Variants of a nanobody modeled against a thioredoxin family protein

The target is a thioredoxin family protein from Glutamicibacter.

Target sequence: MKLVLQYFAGCPNWQELEELVLAIMAERNDLELRTQAIATAEEAVEHEFRGSPTLLVDGNDPFASHDAEIGFYCRLYATPSGLAGSPSIEQLRQALAQA

Starting nanobody (VHH), numbered sequentially along the chain: EVQLVESGGGLVQPGGSLRLSCAASGFTFGSYWMSWVRQAPGKGLEWIGRINDDGYTLVNPSLKSLVTISRDNSKNTLYLQMNSLRAEDTATYYCARSDPREIITRNDGGEFDYWGQGTTVTVSS

A model of the two together, with the target as the first chain:
């Protein structure tokens, strides 16, 4: 299973997401994580980037459940505890279990 | 030409501490993310951790309490501090360089564009 974490450096929430993904990877040996910097608005369009951070699971965004726009911005996730800069670890486990 | 040279390996008793160094040359060291990877005899590669250009570290959760990764950009040197060493920490330790634009991480060490030759650590009484 190939994971891509897309981010831009101005939105540091990707570091929490990366740590959560690494914790799941310690439990499994079938995961590969690519961490990809998006530096410009032009790159955001080119890579269909939906804000920082974005996690793609085999090329698909499992959290694009409504009209998340392609763009160069800080992304928020709906979690059981409210809006956050990253999905919860349980949301990530569910997204990675169904691939 | 890019060169990475590890040093500081050797024989250490269980419970001991050791600091490994990686001397970098041939590139702008402070602009790159650096990793430590190890390989125990007869085993596959194991990723230890990464340090970003700004000093942020990410460590394999299984090793988080045992190692500290640091860098001194003024000396072009990457460090791995290891404490409370055990026989299972016997391995060849490699430093490796990543492009910060795109980094691949796997439990088997990941993908890096340049590697050092390795330094061997033996933990034995």
């Amino acid at each position: 299973m190939k994971l891509v974490l897309q981010y831009f450096a101005g939105c540091p929430n990707w570091q929490e997401l990366e740590e959560l993904v690494l914790a799941i990877m310690a439990e499994r040996n079938d995961l590969e994580l690519r961490t990809q910097a998006i530096a410009t608005a032009e790159e955001a369009v080119e890579h269909e980037f939906r804000g920082s951070p974005t996690l793609l699971v085999d090329g698909n965004d499992p959290f694009a459940s409504h009209d998340a726009e392609i763009g160069f911005y800080c992304r928020l996730y709906a979690t059981p505890s409210g809006l956050a800069g990253s999905p919860s670890i349980e949301q990530l486990r569910q997204a990675l279990a169904q691939a | 030409e890019v060169q990475l040279v590890e040093s500081g390996g050797g024989l250490v008793q269980p419970g001991g501490s050791l600091r490994l160094s990686c001397a970098a040359s041939g590139f702008t060291f402070g602009s790159y993310w650096m990793s430590w990877v190890r390989q125990a005899p007869g085993k596959g590669l194991e990723w230890i951790g990464r340090i970003n250009d700004d000093g942020y570290t990410l460590v394999n959760p299984s090793l988080k309490s045992l190692v500290t990764i640091s860098r001194d950009n003024s000396k072009n040197t990457l460090y791995l501090q290891m404490n409370s060493l055990r026989a299972e920490d016997t391995a060849t330790y490699y430093c490796a360089r990543s492009d910060p634009r795109e980094i691949i991480t796997r439990n088997d060490g990941g993908e890096f564009d340049y590697w050092g030759q390795g330094t061997t650590v033996t933990v034995s009484s």

All structures and effects described here are computed predictions rather than measurements, and real binding may differ.

The first candidate carries glutamate in place of Ile103, in the nanobody's CDR3 loop. When this replacement is modeled, the complex is stabilized. Both residues form a backbone hydrogen bond with the backbone of target Thr35, while nanobody Arg101 loses one of its bonds to target Ala37. These contacts do not explain the gain, although the site may suit a polar side chain. The candidate becomes the parent sequence, on which further replacements are made.

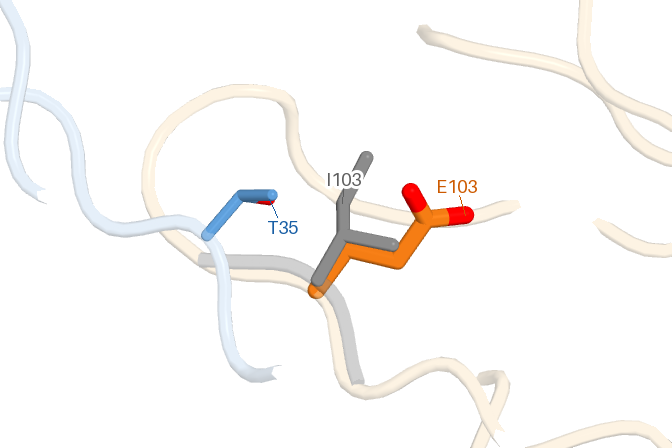
Glutamate in place of Ile103 beside target Thr35, with the old side chain in gray, the new one in orange and the target residue in blue. The close-ups each come from a single predicted structure, whose polar contacts are dashed; only those that persist from model to model count as bonds in the text.

Isoleucine in place of Arg101, also in CDR3, is predicted to weaken binding. The arginine pairs its backbone with that of target Ala37 and forms a salt bridge with target Glu43. Isoleucine cannot supply the charge, which may account for the loss, but the candidate has no reliable bound structure to inspect. Arg101 is retained.

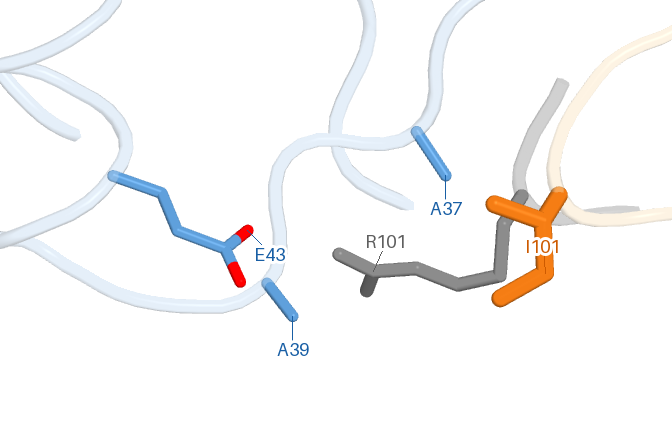
Isoleucine in place of Arg101, with target Ala37, Ala39 and Glu43.

Relative to the parent sequence, serine in place of Glu103 has essentially no expected effect on binding. The main-chain hydrogen bond to target Thr35 persists. Since a small, neutral, polar residue does about as well as glutamate, the negative charge is probably dispensable. The parent sequence keeps Glu103.

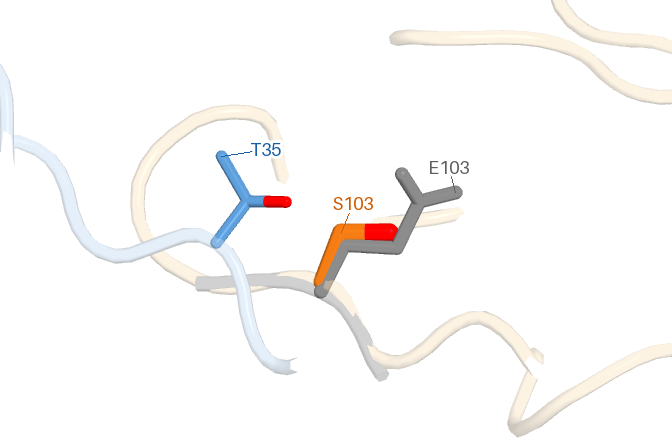
Serine in place of Glu103, next to target Thr35.

When asparagine is modeled in place of Tyr56 in CDR2, the complex is greatly destabilized. The tyrosine lies against target Gln15 and hydrogen bonds to target Glu19, both on a helix. The candidate cannot be positioned with confidence, but asparagine is plausibly too short to serve both roles. Tyr56 stays.

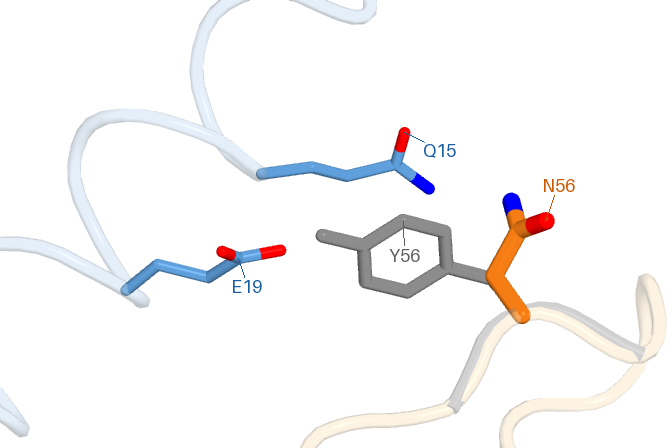
Asparagine in place of Tyr56, overlaid on the parent pose, with target Gln15 and Glu19.

Isoleucine in place of Val59 in CDR2, together with methionine in place of Arg101, is predicted to weaken binding. Val59 only grazes target Leu22, whereas Arg101 engages target Ala37 and Glu43. Methionine is long and flexible but uncharged, so loss of the salt bridge is one possible cause. With an uncertain binding mode and neither change tested alone, the effects cannot be separated, and both are set aside.

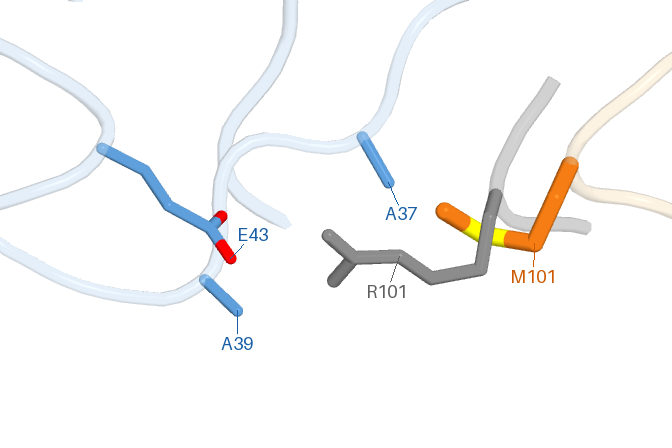
Methionine in place of Arg101, with target Ala37, Ala39 and Glu43.

The expected effect of histidine in place of Leu58 in CDR2, combined with valine in place of Ile104 in CDR3, is a large reduction in binding. Leu58 rests on target Glu18, Glu19 and Leu22 in the helix, and Ile104 on target Glu32 and Arg34 in a strand. No dependable complex emerges. A polar ring at one site and a shorter side chain at the other could each disturb the packing, and neither is kept.

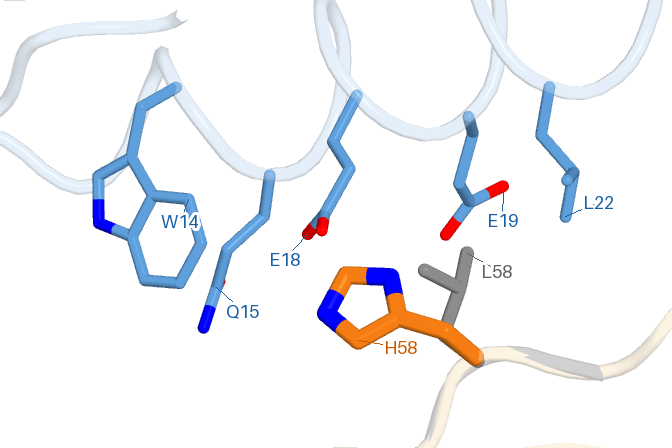
Histidine in place of Leu58, overlaid on the parent pose, with target Trp14, Gln15, Glu18, Glu19 and Leu22.

With asparagine in place of Arg101, the modeled complex is strongly destabilized. Asparagine has neither the reach nor the charge to reproduce the salt bridge with target Glu43, a likely contributor to the loss. The structure is too uncertain to show whether the backbone bond to target Ala37 survives. The parent sequence is unchanged.

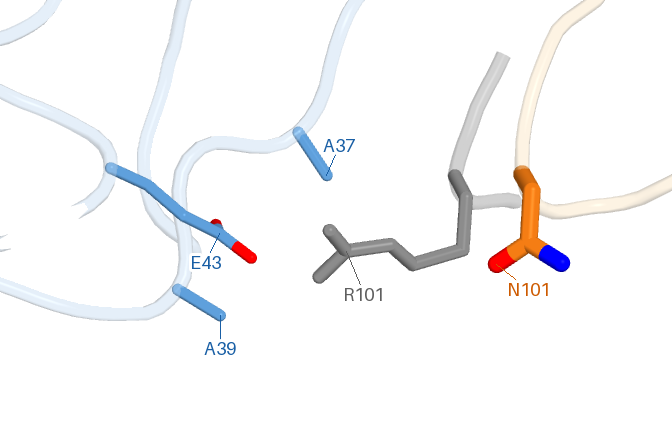
Asparagine in place of Arg101, with target Ala37, Ala39 and Glu43.

Isoleucine in place of Thr105 in CDR3 is predicted to strengthen binding greatly. Threonine hydrogen bonds to target Leu33, backbone to backbone, and isoleucine preserves that bond while also packing against the leucine. Both residues are beta-branched and suit an extended strand, so the gain probably comes from adding hydrophobic contact without disturbing the pairing. This candidate becomes the parent sequence.

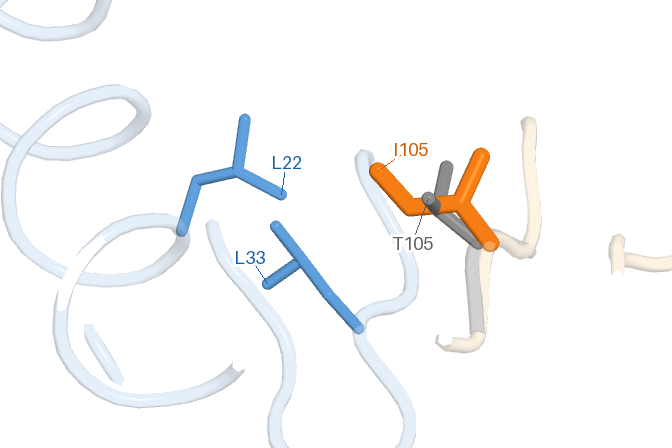
Isoleucine in place of Thr105, with target Leu22 and Leu33.

Relative to this parent sequence, histidine in place of Leu58 alone sharply reduces computed binding. Histidine still contacts target Glu18 and Leu22, adds a hydrogen bond to that glutamate and reaches target Gln15. However, it no longer touches target Glu19, which also loses its hydrogen bond from nanobody Tyr56. The new polar contact apparently does not compensate for the disturbed fit along the helix, and Leu58 is retained.

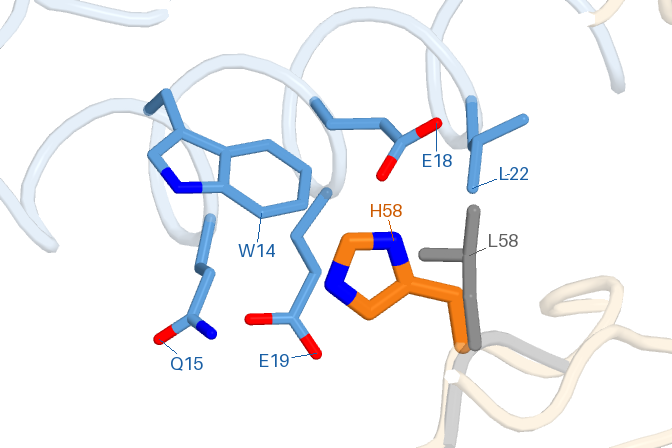
Histidine in place of Leu58, with target Trp14, Gln15, Glu18, Glu19 and Leu22.

When arginine in place of Leu58 and aspartate in place of Arg101 are modeled together, the complex is severely destabilized. The new contacts cannot be assigned reliably. Arginine might complement target Glu18 and Glu19 in charge, but it gives up leucine's compact nonpolar shape, while aspartate could repel target Glu43. Either change may be responsible, and neither is adopted.

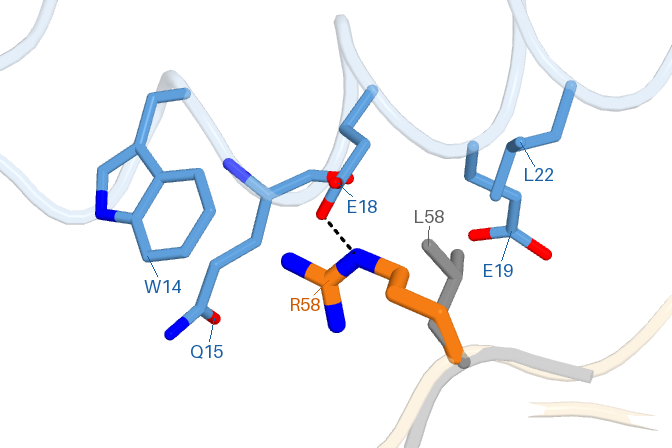
Arginine in place of Leu58, with target Trp14, Gln15, Glu18, Glu19 and Leu22.

Leucine in place of Arg101, with asparagine in place of Glu103, is expected to weaken binding greatly. Leu101 touches target Ala37 but lacks arginine's backbone bond there and its salt bridge to target Glu43. Asn103 keeps the bond to target Thr35 and removes a negative charge near target Glu18. Elsewhere, nanobody Pro100 loses a backbone hydrogen bond to target Tyr7, and nanobody Glu102 loses its packing and salt bridge with target Arg34. The pair seems to unsettle this stretch of CDR3 and is dropped.

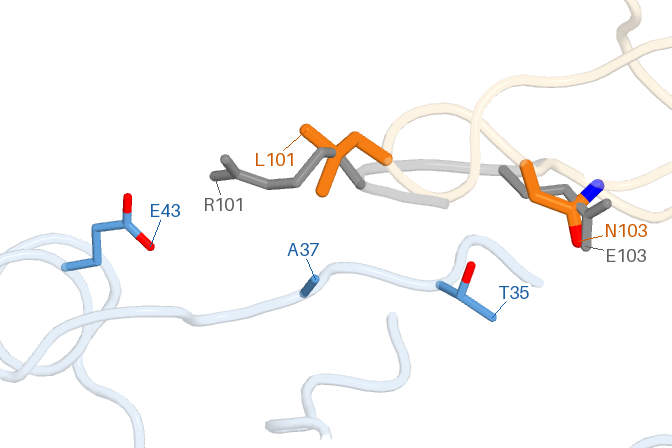
Leucine in place of Arg101 and asparagine in place of Glu103, with target Thr35, Ala37 and Glu43.

The predicted effect of proline in place of Asn52 in CDR2 is to reduce binding. Asparagine makes only marginal contact with target Trp14 and Gln15, and proline makes no consistent contact. So small a change hardly explains the result, though proline may constrain the loop unfavorably. Asn52 stays.

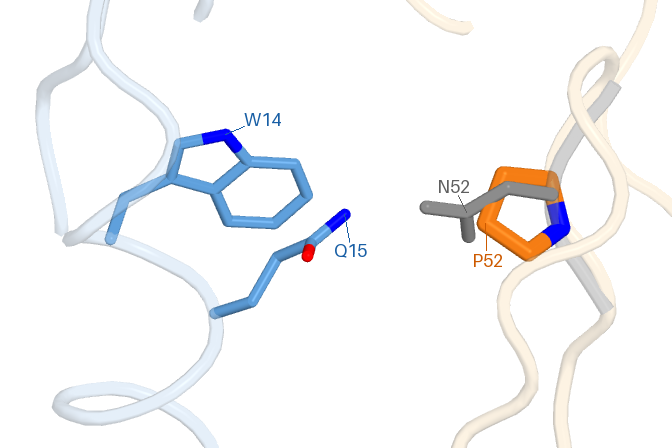
Proline in place of Asn52, with target Trp14 and Gln15.

Modeling alanine in place of Glu103 along with asparagine in place of Ile104 gives a much less stable complex. In the parent sequence, Glu103 pairs with the backbone of target Thr35, and Ile104 lies across target Glu32 and Arg34. The candidate's placement is unresolved. Losing a nonpolar, strand-favoring residue at position 104 is a plausible cost, but the alanine may also contribute. Neither is carried forward.

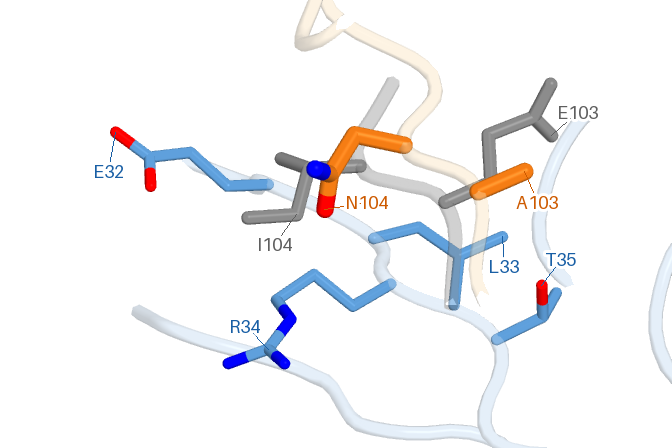
Alanine in place of Glu103 and asparagine in place of Ile104, with target Glu32, Leu33, Arg34 and Thr35.

Threonine in place of Tyr56 is predicted to weaken binding. It only brushes target Gln15 and makes no hydrogen bond to target Glu19. As with asparagine at this position, a small polar side chain appears unable to stand in for a ring that provides packing surface and holds a hydroxyl far from the backbone. Tyr56 is retained.

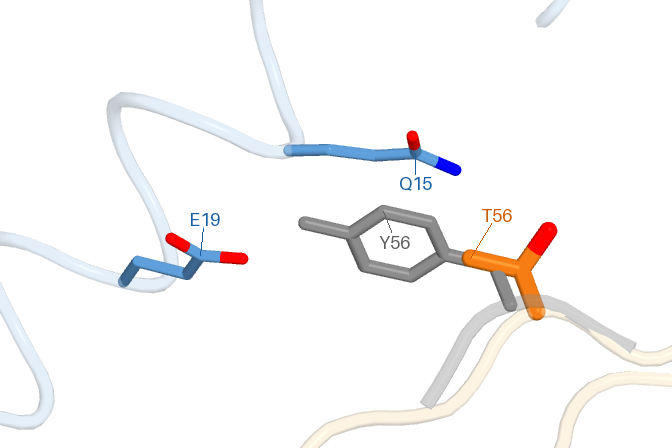
Threonine in place of Tyr56, with target Gln15 and Glu19.

Relative to the parent sequence, leucine in place of Asn107 with lysine in place of Glu111, both in CDR3, improves computed binding. Asn107 hydrogen bonds to target Asn29 and to the backbone of target Met25 and Arg28, whereas leucine settles against target Met25 and Ala26. Lys111 has no lasting target contact but removes a negative charge near target Glu32, which meanwhile loses its salt bridge with nanobody Arg106. The gain may reflect nonpolar packing, reduced repulsion or both. Both replacements enter the parent sequence.

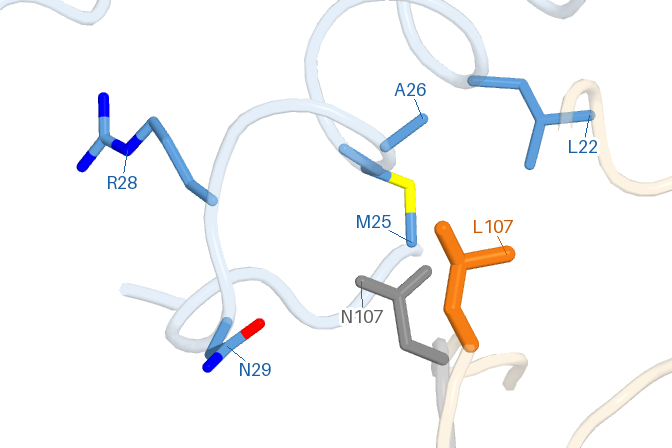
Leucine in place of Asn107, with target Leu22, Met25, Ala26, Arg28 and Asn29.

When isoleucine is modeled in place of both Trp33 in CDR1 and Glu103, the complex is greatly destabilized. The tryptophan spans target Tyr7, Trp14 and Thr35, none of which Ile33 steadily reaches, while Ile103 keeps the backbone bond to Thr35. Nanobody Tyr56 and Leu58 both lose their hold on target Glu19, although Tyr56 gains contact with target Trp14 and nanobody Arg106 regains its salt bridge. Removal of the large ring is a likely cost, but isoleucine at position 103 is also the less favored residue in the first comparison. The pair is not kept.

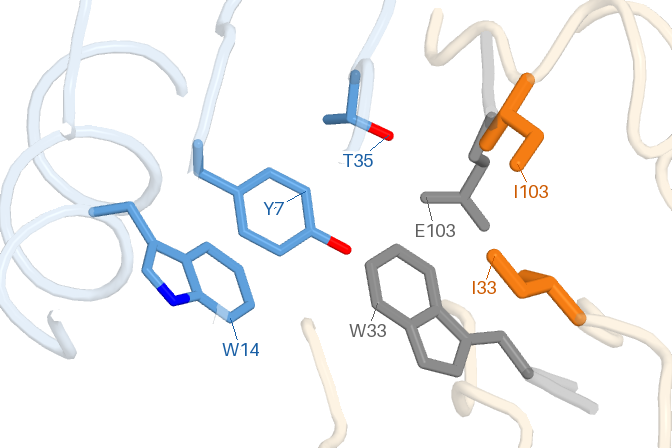
Isoleucine in place of both Trp33 and Glu103, with target Tyr7, Trp14 and Thr35.

Tryptophan in place of Pro100 and tyrosine in place of Ile104, both in CDR3, are together expected to weaken binding greatly. Trp100 preserves the backbone hydrogen bond to target Tyr7 and adds contact with target Ala37. Tyr104 remains against target Arg34 but loses target Glu32. These modest changes do not readily explain so large an effect, though the bulky rings may strain the loop. The parent sequence stands.

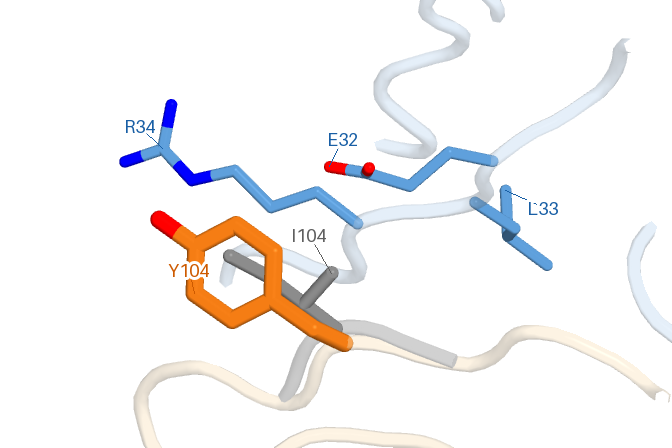
Tyrosine in place of Ile104, with target Glu32, Leu33 and Arg34.

The predicted effect of aspartate in place of Ile104 is a large reduction in binding. Aspartate forms a salt bridge with target Arg34 but gives up isoleucine's packing against that residue and target Glu32. The nonpolar stems of these charged side chains seem better served by a hydrophobic partner, and aspartate is also a poor strand former. Ile104 is retained.

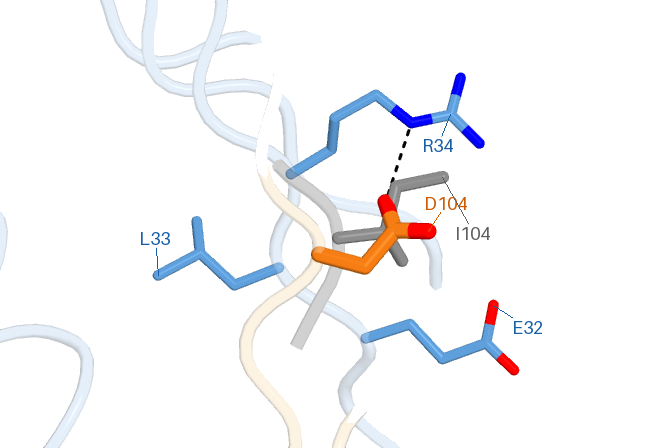
Aspartate in place of Ile104, with target Glu32, Leu33 and Arg34.

The best candidate overall carries glutamate in place of Ile103, isoleucine in place of Thr105, leucine in place of Asn107 and lysine in place of Glu111. It is predicted to bind far better than the starting nanobody, and its interface is modeled with moderate confidence.

Final sequence: EVQLVESGGGLVQPGGSLRLSCAASGFTFGSYWMSWVRQAPGKGLEWIGRINDDGYTLVNPSLKSLVTISRDNSKNTLYLQMNSLRAEDTATYYCARSDPREEIIRLDGGKFDYWGQGTTVTVSS

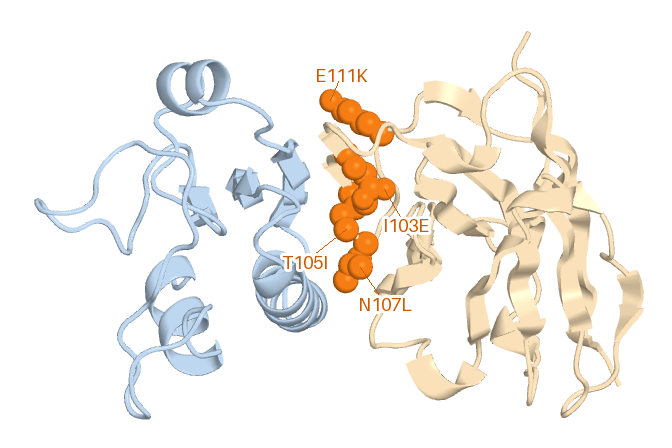
The whole final complex, with the target in pale blue, the nanobody in pale orange and the side chains that differ from the start as orange spheres.

The predictions favor a binder whose CDR3 runs along the target strand, with the backbones of nanobody positions 101, 103 and 105 bonded to target Ala37, Thr35 and Leu33, respectively. Isoleucine at position 105 adds hydrophobic packing to this pairing and gives the largest gain from a single replacement. Position 104 also favors isoleucine, and position 103 accepts polar glutamate or serine. Arginine is preferred at position 101, where every candidate lacking it fares worse, although its salt bridge to target Glu43 is not evident in the final model. Nonpolar Leu107 and positively charged Lys111 in the nanobody are supported only as a pair.

Along the target helix, the models favor the long aromatic side chain of nanobody Tyr56 against target Gln15 and Glu19, and the compact hydrophobic Leu58 against target Glu18, Glu19 and Leu22. The broad ring of nanobody Trp33 covers target Tyr7 and Trp14 and is probably worth preserving. Other contacts are present but not varied: nanobody Trp47 and Pro61 meet target Leu22, and nanobody Arg50 and Glu102 form salt bridges with target Glu18 and Arg34, respectively. The predictions argue against shortening nanobody Tyr56, placing proline at position 52, or trading the nonpolar packing at positions 58 and 104 for a new hydrogen bond or salt bridge.